Fitting a nanobody loop to an MmcQ/YjbR family protein

How can a binder satisfy a surface where aromatic rings sit beside charged side chains? Rings offer nonpolar area to bury, while charges and polar groups need partners to replace the water they lose. That is the problem posed by this site on an MmcQ/YjbR family DNA-binding protein from Pseudomonadota.

Target sequence: MITRSEIFDYAEKKFDAKPDYPFEKFPHYAVLRHSDDDRWFGLVMDVAKDKLGLDGEGTVEVIDIKCHPQKVDDLKSKPGFRPAYHMNKEHWLTVVLDGSVSKDELFALLDESYELTK

Starting binder, a 123-residue nanobody: EVQLVESGGGLVQAGGSLRLFCAASGFTFSSYYMAWLRQAPGKRREWVATILPSGSTLYADSVKDRFTISRDNAKNTVSLQMNSLKPEDTAIYFCARSDSDPELQRGFGFDYWGQGTQVTVSS

The two are predicted to dock like this:
């Protein structure tokens, strides 16, 4: 399973982006943002499974990434994907970090999110 | 293309009032949360106020009871009425479109903002 730490390492190496934690109410929610204009390209959260329509108790780690609307429509009902939690559901997609989405696929989606938010 | 164009800024004495306007185009305005942000010299941009498609409003503590955000979905405009202005309200004010839920506005989850309009409050 890919972890938030691995995502943060990837974002730092590739985009020179470090996570920040701007939410007092949600101290574990982390934002990946462009260094030059503060636009978000990723939002990492620990989310109760029932908020995502997932079976089981407790929380799961997720990342929201920006996608083209057609890709959002294509992916949002597939394993490891959900309609965006807390973000615009037309332009963003929730990726569940439970191992159902490969590291390579997730990094490709994160790259695309970075390019779309430039 | 998404465009947000602010106007109405200017110089005003402390205790005075200004009304800012934002003209929006290039998207389905009535479906989006809209906001005002501001950036004072040497400071990070900060969230000021948000208005939901329903007309419900949220304000930063620093401007609550002095500022009123409003929208006109028929004209694709957002307004900010600013009363009882203080020197610390001096900033460039930006109209913004939100990409995030209102709970996350402090994290600056906005995907487009305009060029801004300068508000200067003299003491």
């Amino acid at each position: 399973m890919i972890t938030r730490s691995e995502i943060f390492d990837y974002a730092e190496k590739k985009f020179d982006a470090k996570p920040d934690y701007p939410f007092e109410k949600f101290p574990h929610y982390a934002v990946l943002r462009h260094s030059d204009d503060d636009r978000w390209f990723g939002l990492v959260m620990d989310v109760a499974k029932d908020k995502l329509g997932l079976d089981g108790e407790g929380t799961v780690e997720v990342i929201d990434i920006k996608c083209h609307p057609q890709k959002v429509d294509d992916l949002k009902s597939k394993p490891g994907f959900r309609p965006a939690y807390h973000m615009n559901k037309e332009h963003w997609l929730t990726v569940v970090l439970d191992g159902s989405v490969s590291k390579d696929e997730l990094f490709a989606l994160l790259d695309e999110s970075y390019e779309l938010t430039k | 293309e998404v465009q947000l164009v602010e106007s109405g800024g200017g110089l005003v004495q402390a205790g005075g009032s200004l009304r800012l306007f934002c003209a929006a185009s290039g998207f389905t305005f009535s479906s989006y949360y809209m906001a005002w942000l501001r950036q004072a010299p040497g400071k990070r941009r900060e969230w000021v106020a948000t208005i939901l498609p329903s007309g419900s409003t949220l304000y930063a503590d620093s401007v609550k009871d002095r500022f009123t955000i409003s929208r006109d979905n028929a004209k694709n405009t957002v307004s900010l009425q600013m009363n009882s202005l203080k020197p610390e309200d001096t900033a460039i004010y930006f109209c913004a479109r939100s990409d995030s839920d209102p709970e996350l506005q402090r994290g600056f989850g906005f995907d487009y903002w305009g060029q801004g309009t300068q508000v200067t409050v003299s003491s």

All structures and outcomes here come from computation rather than laboratory measurement. Residues are numbered sequentially along each chain, not by an antibody scheme.

The starting nanobody meets the target mainly through its CDR3 loop, with framework residues R45 and W113 also making contact. Each step applies substitutions to the best design so far, the incumbent, and is judged against it.

Step 1. Q: What does D99N+G109F do in CDR3? A: Predicted affinity falls sharply. In the incumbent, binder D99 forms a salt bridge with target K66 and hydrogen bonds with target N88 and W92, while binder G109 only grazes target W40. Asparagine removes the charge and phenylalanine adds considerable bulk. Either could be responsible, but the variant cannot be placed reliably on the target, so its contacts are unknown.

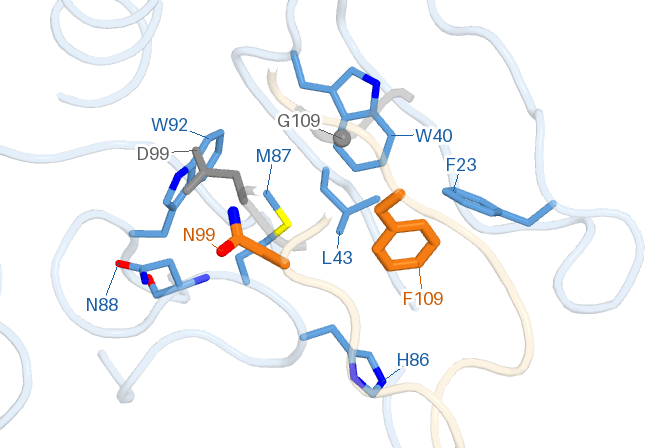
D99N+G109F near target F23, W40, N88 and W92, with old side chains in gray, new ones in orange and target residues in blue. In every panel, a dashed line is a polar contact in that particular model; the description keeps to bonds found in a majority of the models.

Step 2. Q: How does F108E+G109L+Y112Q fare, further along the loop? A: The modelled interaction gets weaker. Binder F108 uses its backbone to hydrogen bond with target W40, and G109 and Y112 lightly brush target W40 and R39, respectively. No dependable structure emerges for the variant. A new charge or a bulky leucine beside W40 may disturb the loop's fit.

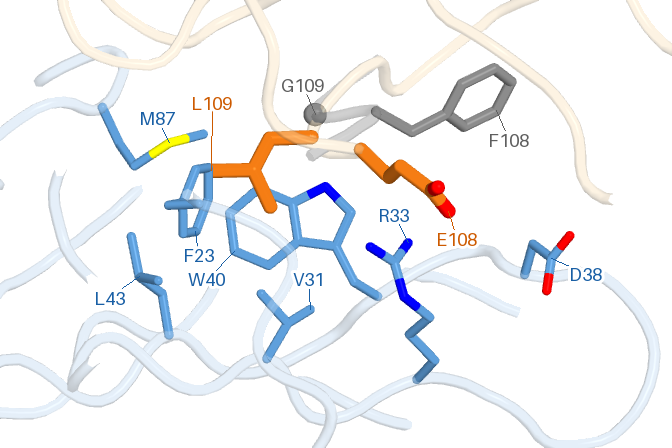
F108E+G109L among target F23, R33, D38 and W40.

Step 3. Q: What happens when D99F+D111W trades two CDR3 acids for aromatics? A: The pair is expected to reduce affinity greatly. Both aspartates form salt bridges with target K66, and neither ring can supply that negative charge. The lost pairing is a plausible cause, although the variant's placement is too uncertain to confirm it.

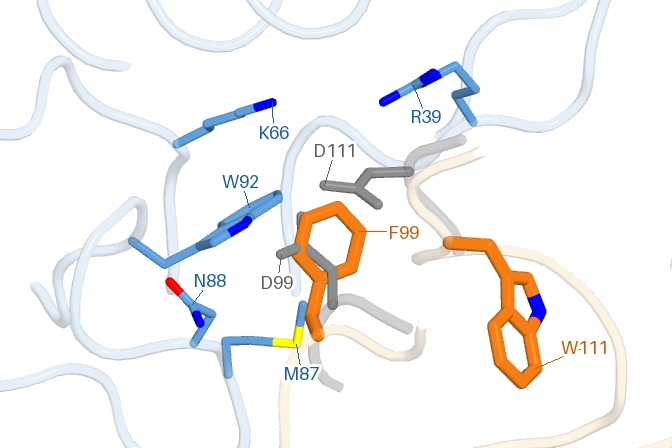
D99F+D111W beside target R39, K66, N88 and W92.

Step 4. Q: And D101Q+E103A, at two other CDR3 acids? A: Predicted affinity falls. Binder D101 rests against target H86 and hydrogen bonds with it, including backbone to backbone, while binder E103 lies against target F26. Longer glutamine may fit the histidine less well, and alanine offers the ring less surface. Both are inferences, since the new complex is poorly defined.

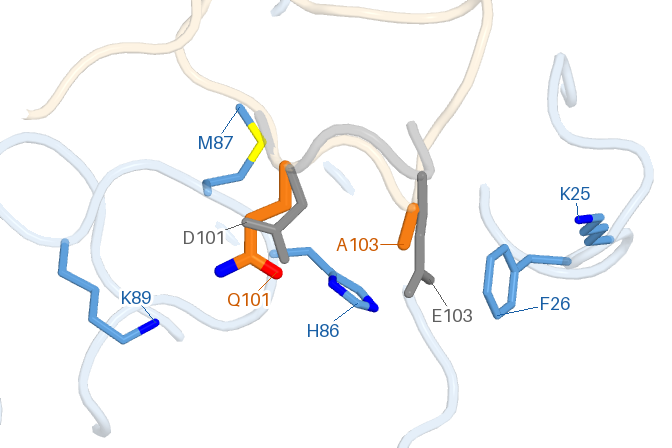
D101Q+E103A with target K25, F26, H86 and M87.

Step 5. Q: What comes of D99Y+G107I+D111I? A: The modelled interaction becomes much weaker, with no trustworthy binding geometry. Both acidic partners of target K66 are gone again. Binder G107, whose backbone hydrogen bonds with target R33 and W40, also acquires a branched side chain that may restrict its conformation. The starting design remains the incumbent.

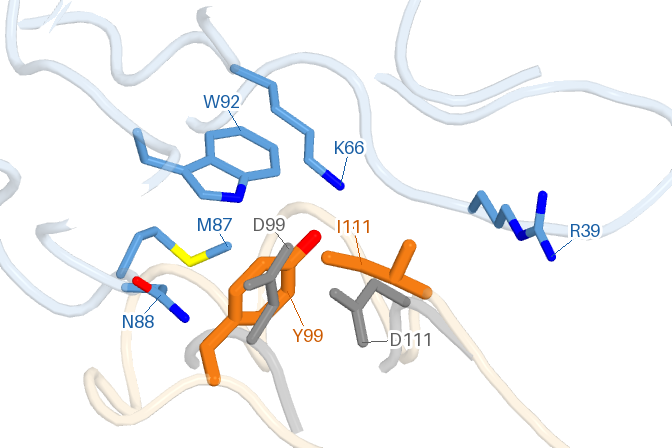
D99Y+D111I laid onto the earlier design's pose, near target R39, K66 and W92.

Step 6. Q: What does Y33D+S54G do, in CDR1 and CDR2? A: Predicted affinity rises substantially, and this variant becomes the incumbent. Neither position makes steady contact with the target before or after, and binder D99 even loses its salt bridge to target K66. The contacts do not explain the gain. An indirect effect on loop shape or overall charge is possible.

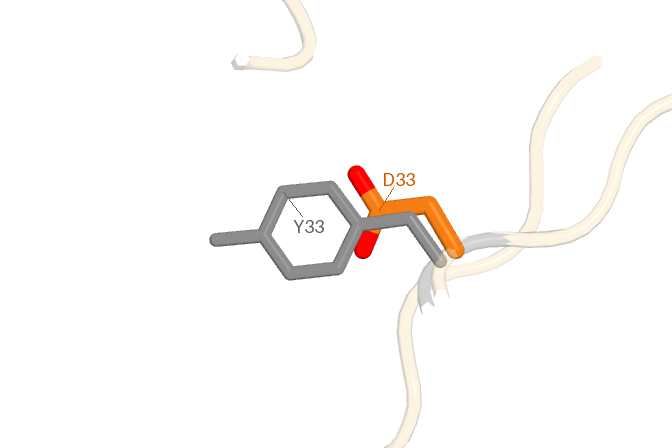
Y33D, with no target residue close enough to be drawn.

Step 7. Q: Back in CDR3, how does F108N+D111Y fare? A: It is expected to reduce affinity severely. Binder Y111 keeps the backbone hydrogen bond to target R39, adds a bond to the target W40 backbone, and presses against target R39, W40, W92 and T117. However, the salt bridge to target K66 disappears, and binder N108 loses the backbone bond that F108 makes to W40. The extra packing apparently cannot repay those losses.

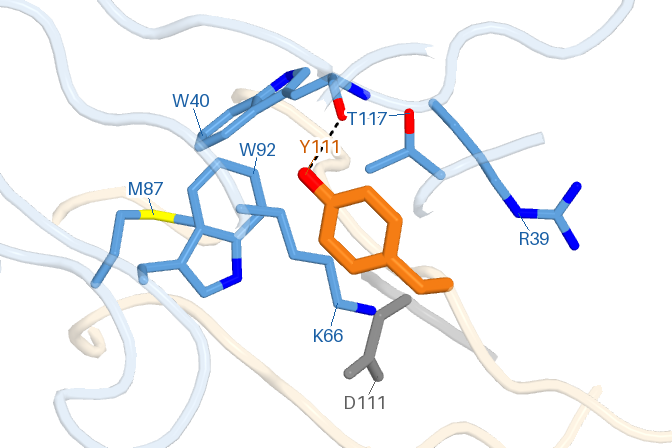
D111Y among target R39, W40, K66, W92 and T117.

Step 8. Q: What follows from D101N+G109A? A: A steep fall in predicted affinity. Binder N101 keeps the aspartate's contacts with target H86, A109 settles against target W40, and the bridge from binder D99 to target K66 returns. Nothing in these contacts accounts for the result. The charge at binder position 101 may matter, but its effect cannot be separated from that of the alanine.

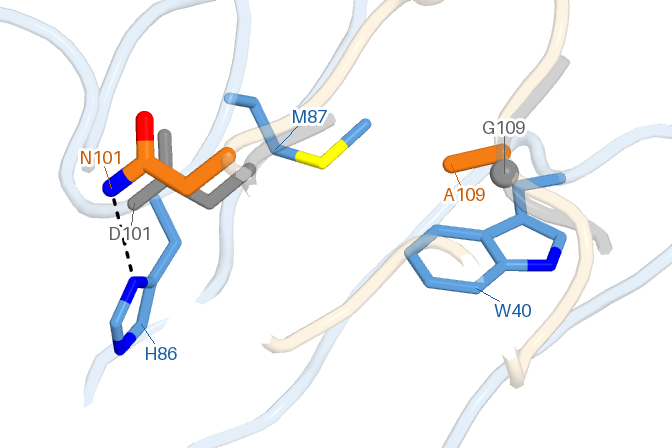
D101N+G109A beside target W40, H86 and M87.

Step 9. Q: What about G54S+G109P, which restores the CDR2 serine and puts proline in CDR3? A: The modelled interaction gets stronger. Binder position 54 still has no steady contact, but P109 lies against target W40, which glycine only skims. Binder Y32 now packs against target N88 and D99 regains its bridge to target K66, although binder R97 brings a like charge near that lysine. Proline may suit the tryptophan ring and stiffen the loop, but the serine could also contribute. The new incumbent carries Y33D+G109P.

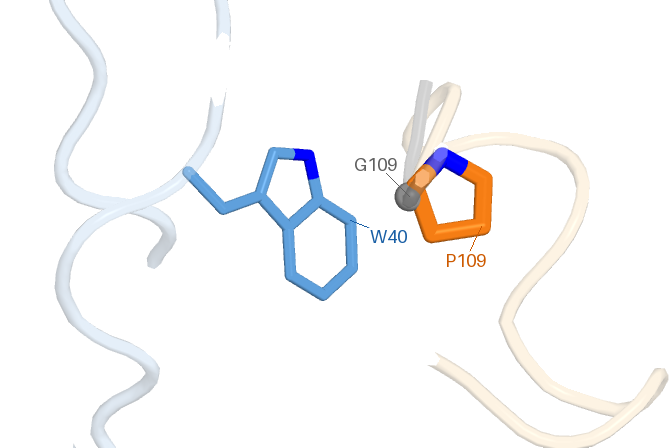
G109P next to target W40.

Step 10. Q: How does the design respond when Q105A+F108G trims two CDR3 side chains? A: Predicted affinity drops sharply, and the variant has no reliable placement. Binder Q105 has no steady target contact to lose, and F108 bonds to target W40 through its backbone, which glycine could also do. This suggests a problem of loop conformation, perhaps from putting glycine directly before P109.

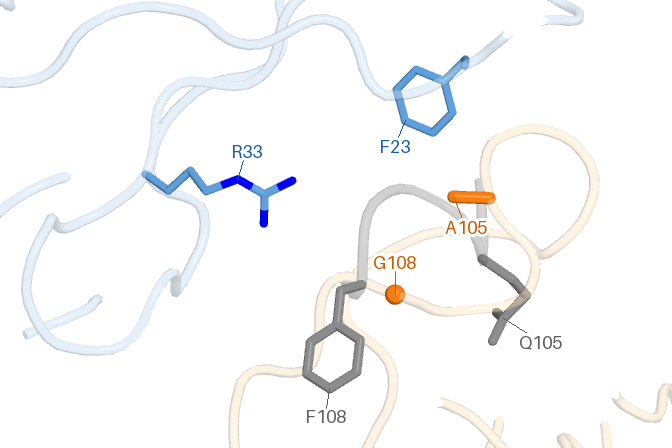
Q105A+F108G laid onto the earlier design's pose, near target F23 and R33.

Step 11. Q: How does it respond to Q105A+F108G+P109G? A: This combination is expected to enhance affinity. Binder G108 keeps the backbone bond to target W40. G109 gives up proline's packing on that ring, while binder S100 regains contact with it and framework R45 again bonds to the backbone of target D37. Binder Y32 loses its packing on target N88 and a hydrogen bond to target H91. The like-charge encounter between binder R97 and target K66 ends, though another appears between binder R44 and target R33. Only position 109 differs from step 10, so glycine is much preferred to proline with these neighbours, perhaps for its backbone freedom. The incumbent now carries Y33D+Q105A+F108G.

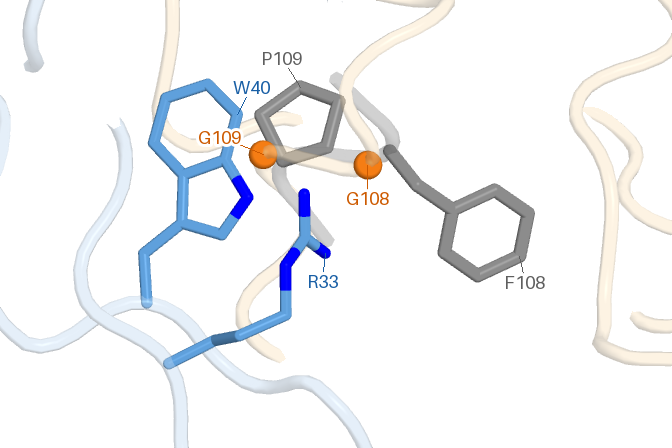
F108G+P109G beside target R33 and W40.

Step 12. Q: What is the effect of enlarging two CDR3 residues with S100K+L104W? A: The modelled interaction weakens greatly. Binder S100 sits against target W40 and M87, and L104 nestles among target F23, F26, Y29 and H86. Lysine and tryptophan may overfill these spaces, but there is no credible structure of the variant in which to check.

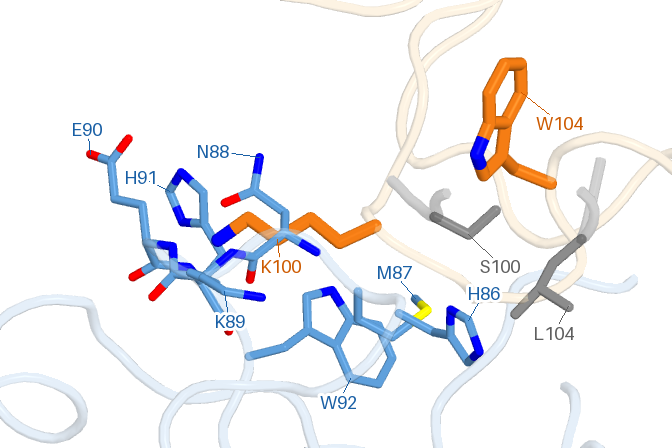
S100K+L104W laid onto the earlier design's pose, with target H86, M87, N88 and W92.

Step 13. Q: What does Y32F+D101G+L104I do across CDR1 and CDR3? A: Predicted affinity falls a long way. Binder position 32 makes only glancing contact either way. G101 keeps the backbone bond to target H86 but loses the other hydrogen bond and the packing. I104 stays in the target's aromatic cluster, exchanging Y29 for W40, while binder S100 loses its hold on W40. The reduced grip on H86 and the rearranged packing are both plausible causes.

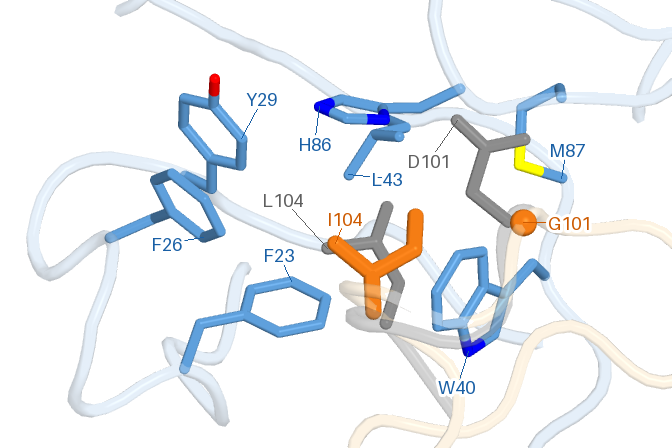
D101G+L104I among target F23, F26, Y29, W40 and H86.

Step 14. Q: Where does S100I+G107A+G108R lead? A: To a much weaker modelled interaction, without a well-defined complex. All three small binder residues contact target W40 in the incumbent, S100 by packing and the glycines by backbone hydrogen bonds. Larger side chains may prevent that close approach, and the arginine could be repelled by nearby target R33.

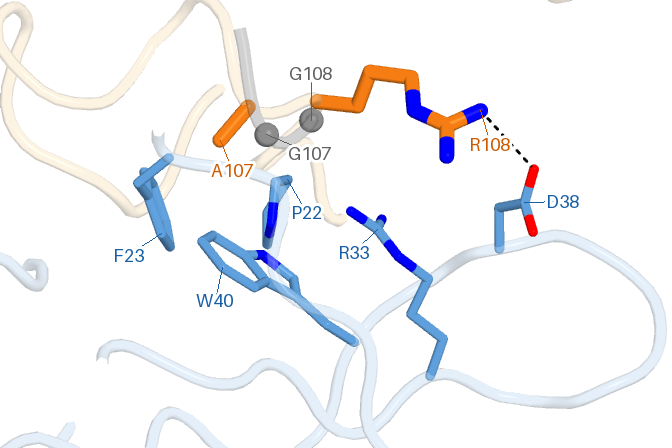
G107A+G108R near target F23, R33, D38 and W40.

Step 15. Q: What happens with D99W+D101S? A: It is expected to reduce affinity markedly. Binder W99 keeps the backbone bond to target N88 and lies against target K66, M87, W92 and T117, but forfeits the K66 salt bridge and the W92 hydrogen bond. Binder S101 retains the same kinds of contact with target H86. Both substitutions remove a negative charge, which may matter more here than added surface.

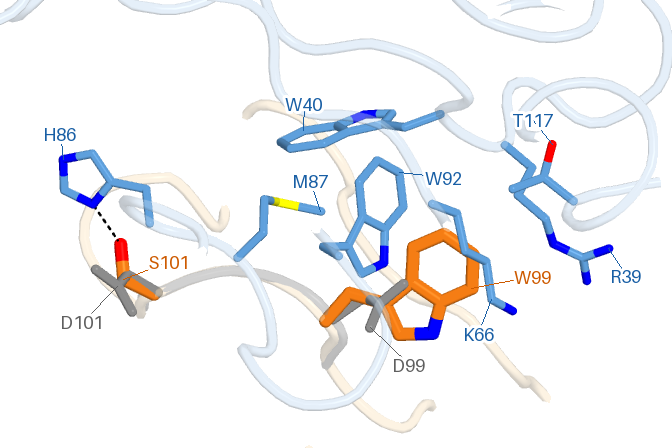
D99W+D101S with target K66, H86, M87, W92 and T117.

The best design overall is the one from step 11, Y33D+Q105A+F108G. Its interface is modelled with confidence, and its predicted affinity is far above that of the start.

Final sequence: EVQLVESGGGLVQAGGSLRLFCAASGFTFSSYDMAWLRQAPGKRREWVATILPSGSTLYADSVKDRFTISRDNAKNTVSLQMNSLKPEDTAIYFCARSDSDPELARGGGFDYWGQGTQVTVSS

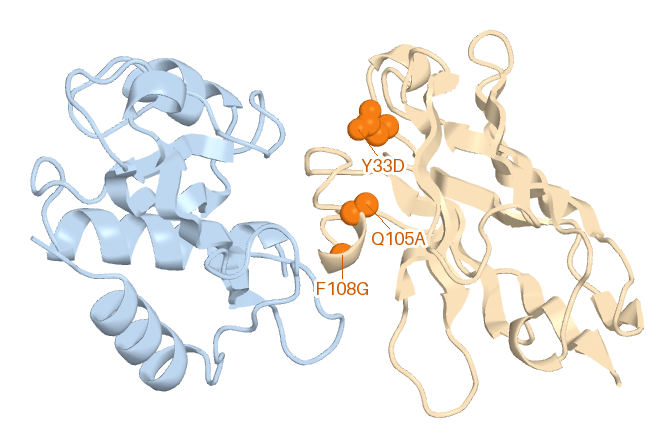
The whole final complex, with the target in pale blue, the binder in pale orange and the side chains that differ from the start as orange spheres.

What does this target want from a binder? The predictions favor an acidic CDR3, with D99 and D111 paired with target K66 and D101 against target H86. Every variant that replaces one of these aspartates loses predicted affinity, although none changes one alone. For packing, the favored arrangement has a small S100 against target W40 and M87, E103 against target F26, and L104 in the target's aromatic cluster. Framework R44, R45 and W113 add contacts along target D37 to R39.

Beside target R33 and W40, the predictions favor backbone hydrogen bonds from a compact stretch of loop, with glycines at binder positions 107 to 109 and alanine at 105 in the best design. Proline at 109 depends on its neighbours, suiting the loop with Q105 and F108 but not the one with A105 and G108. Binder D33 appears in every improved design, though it has no steady contact and its own contribution is untested. The changes to avoid, on these predictions, are trading the interface aspartates for neutral or aromatic residues, even when packing grows, and crowding the small residues around target W40.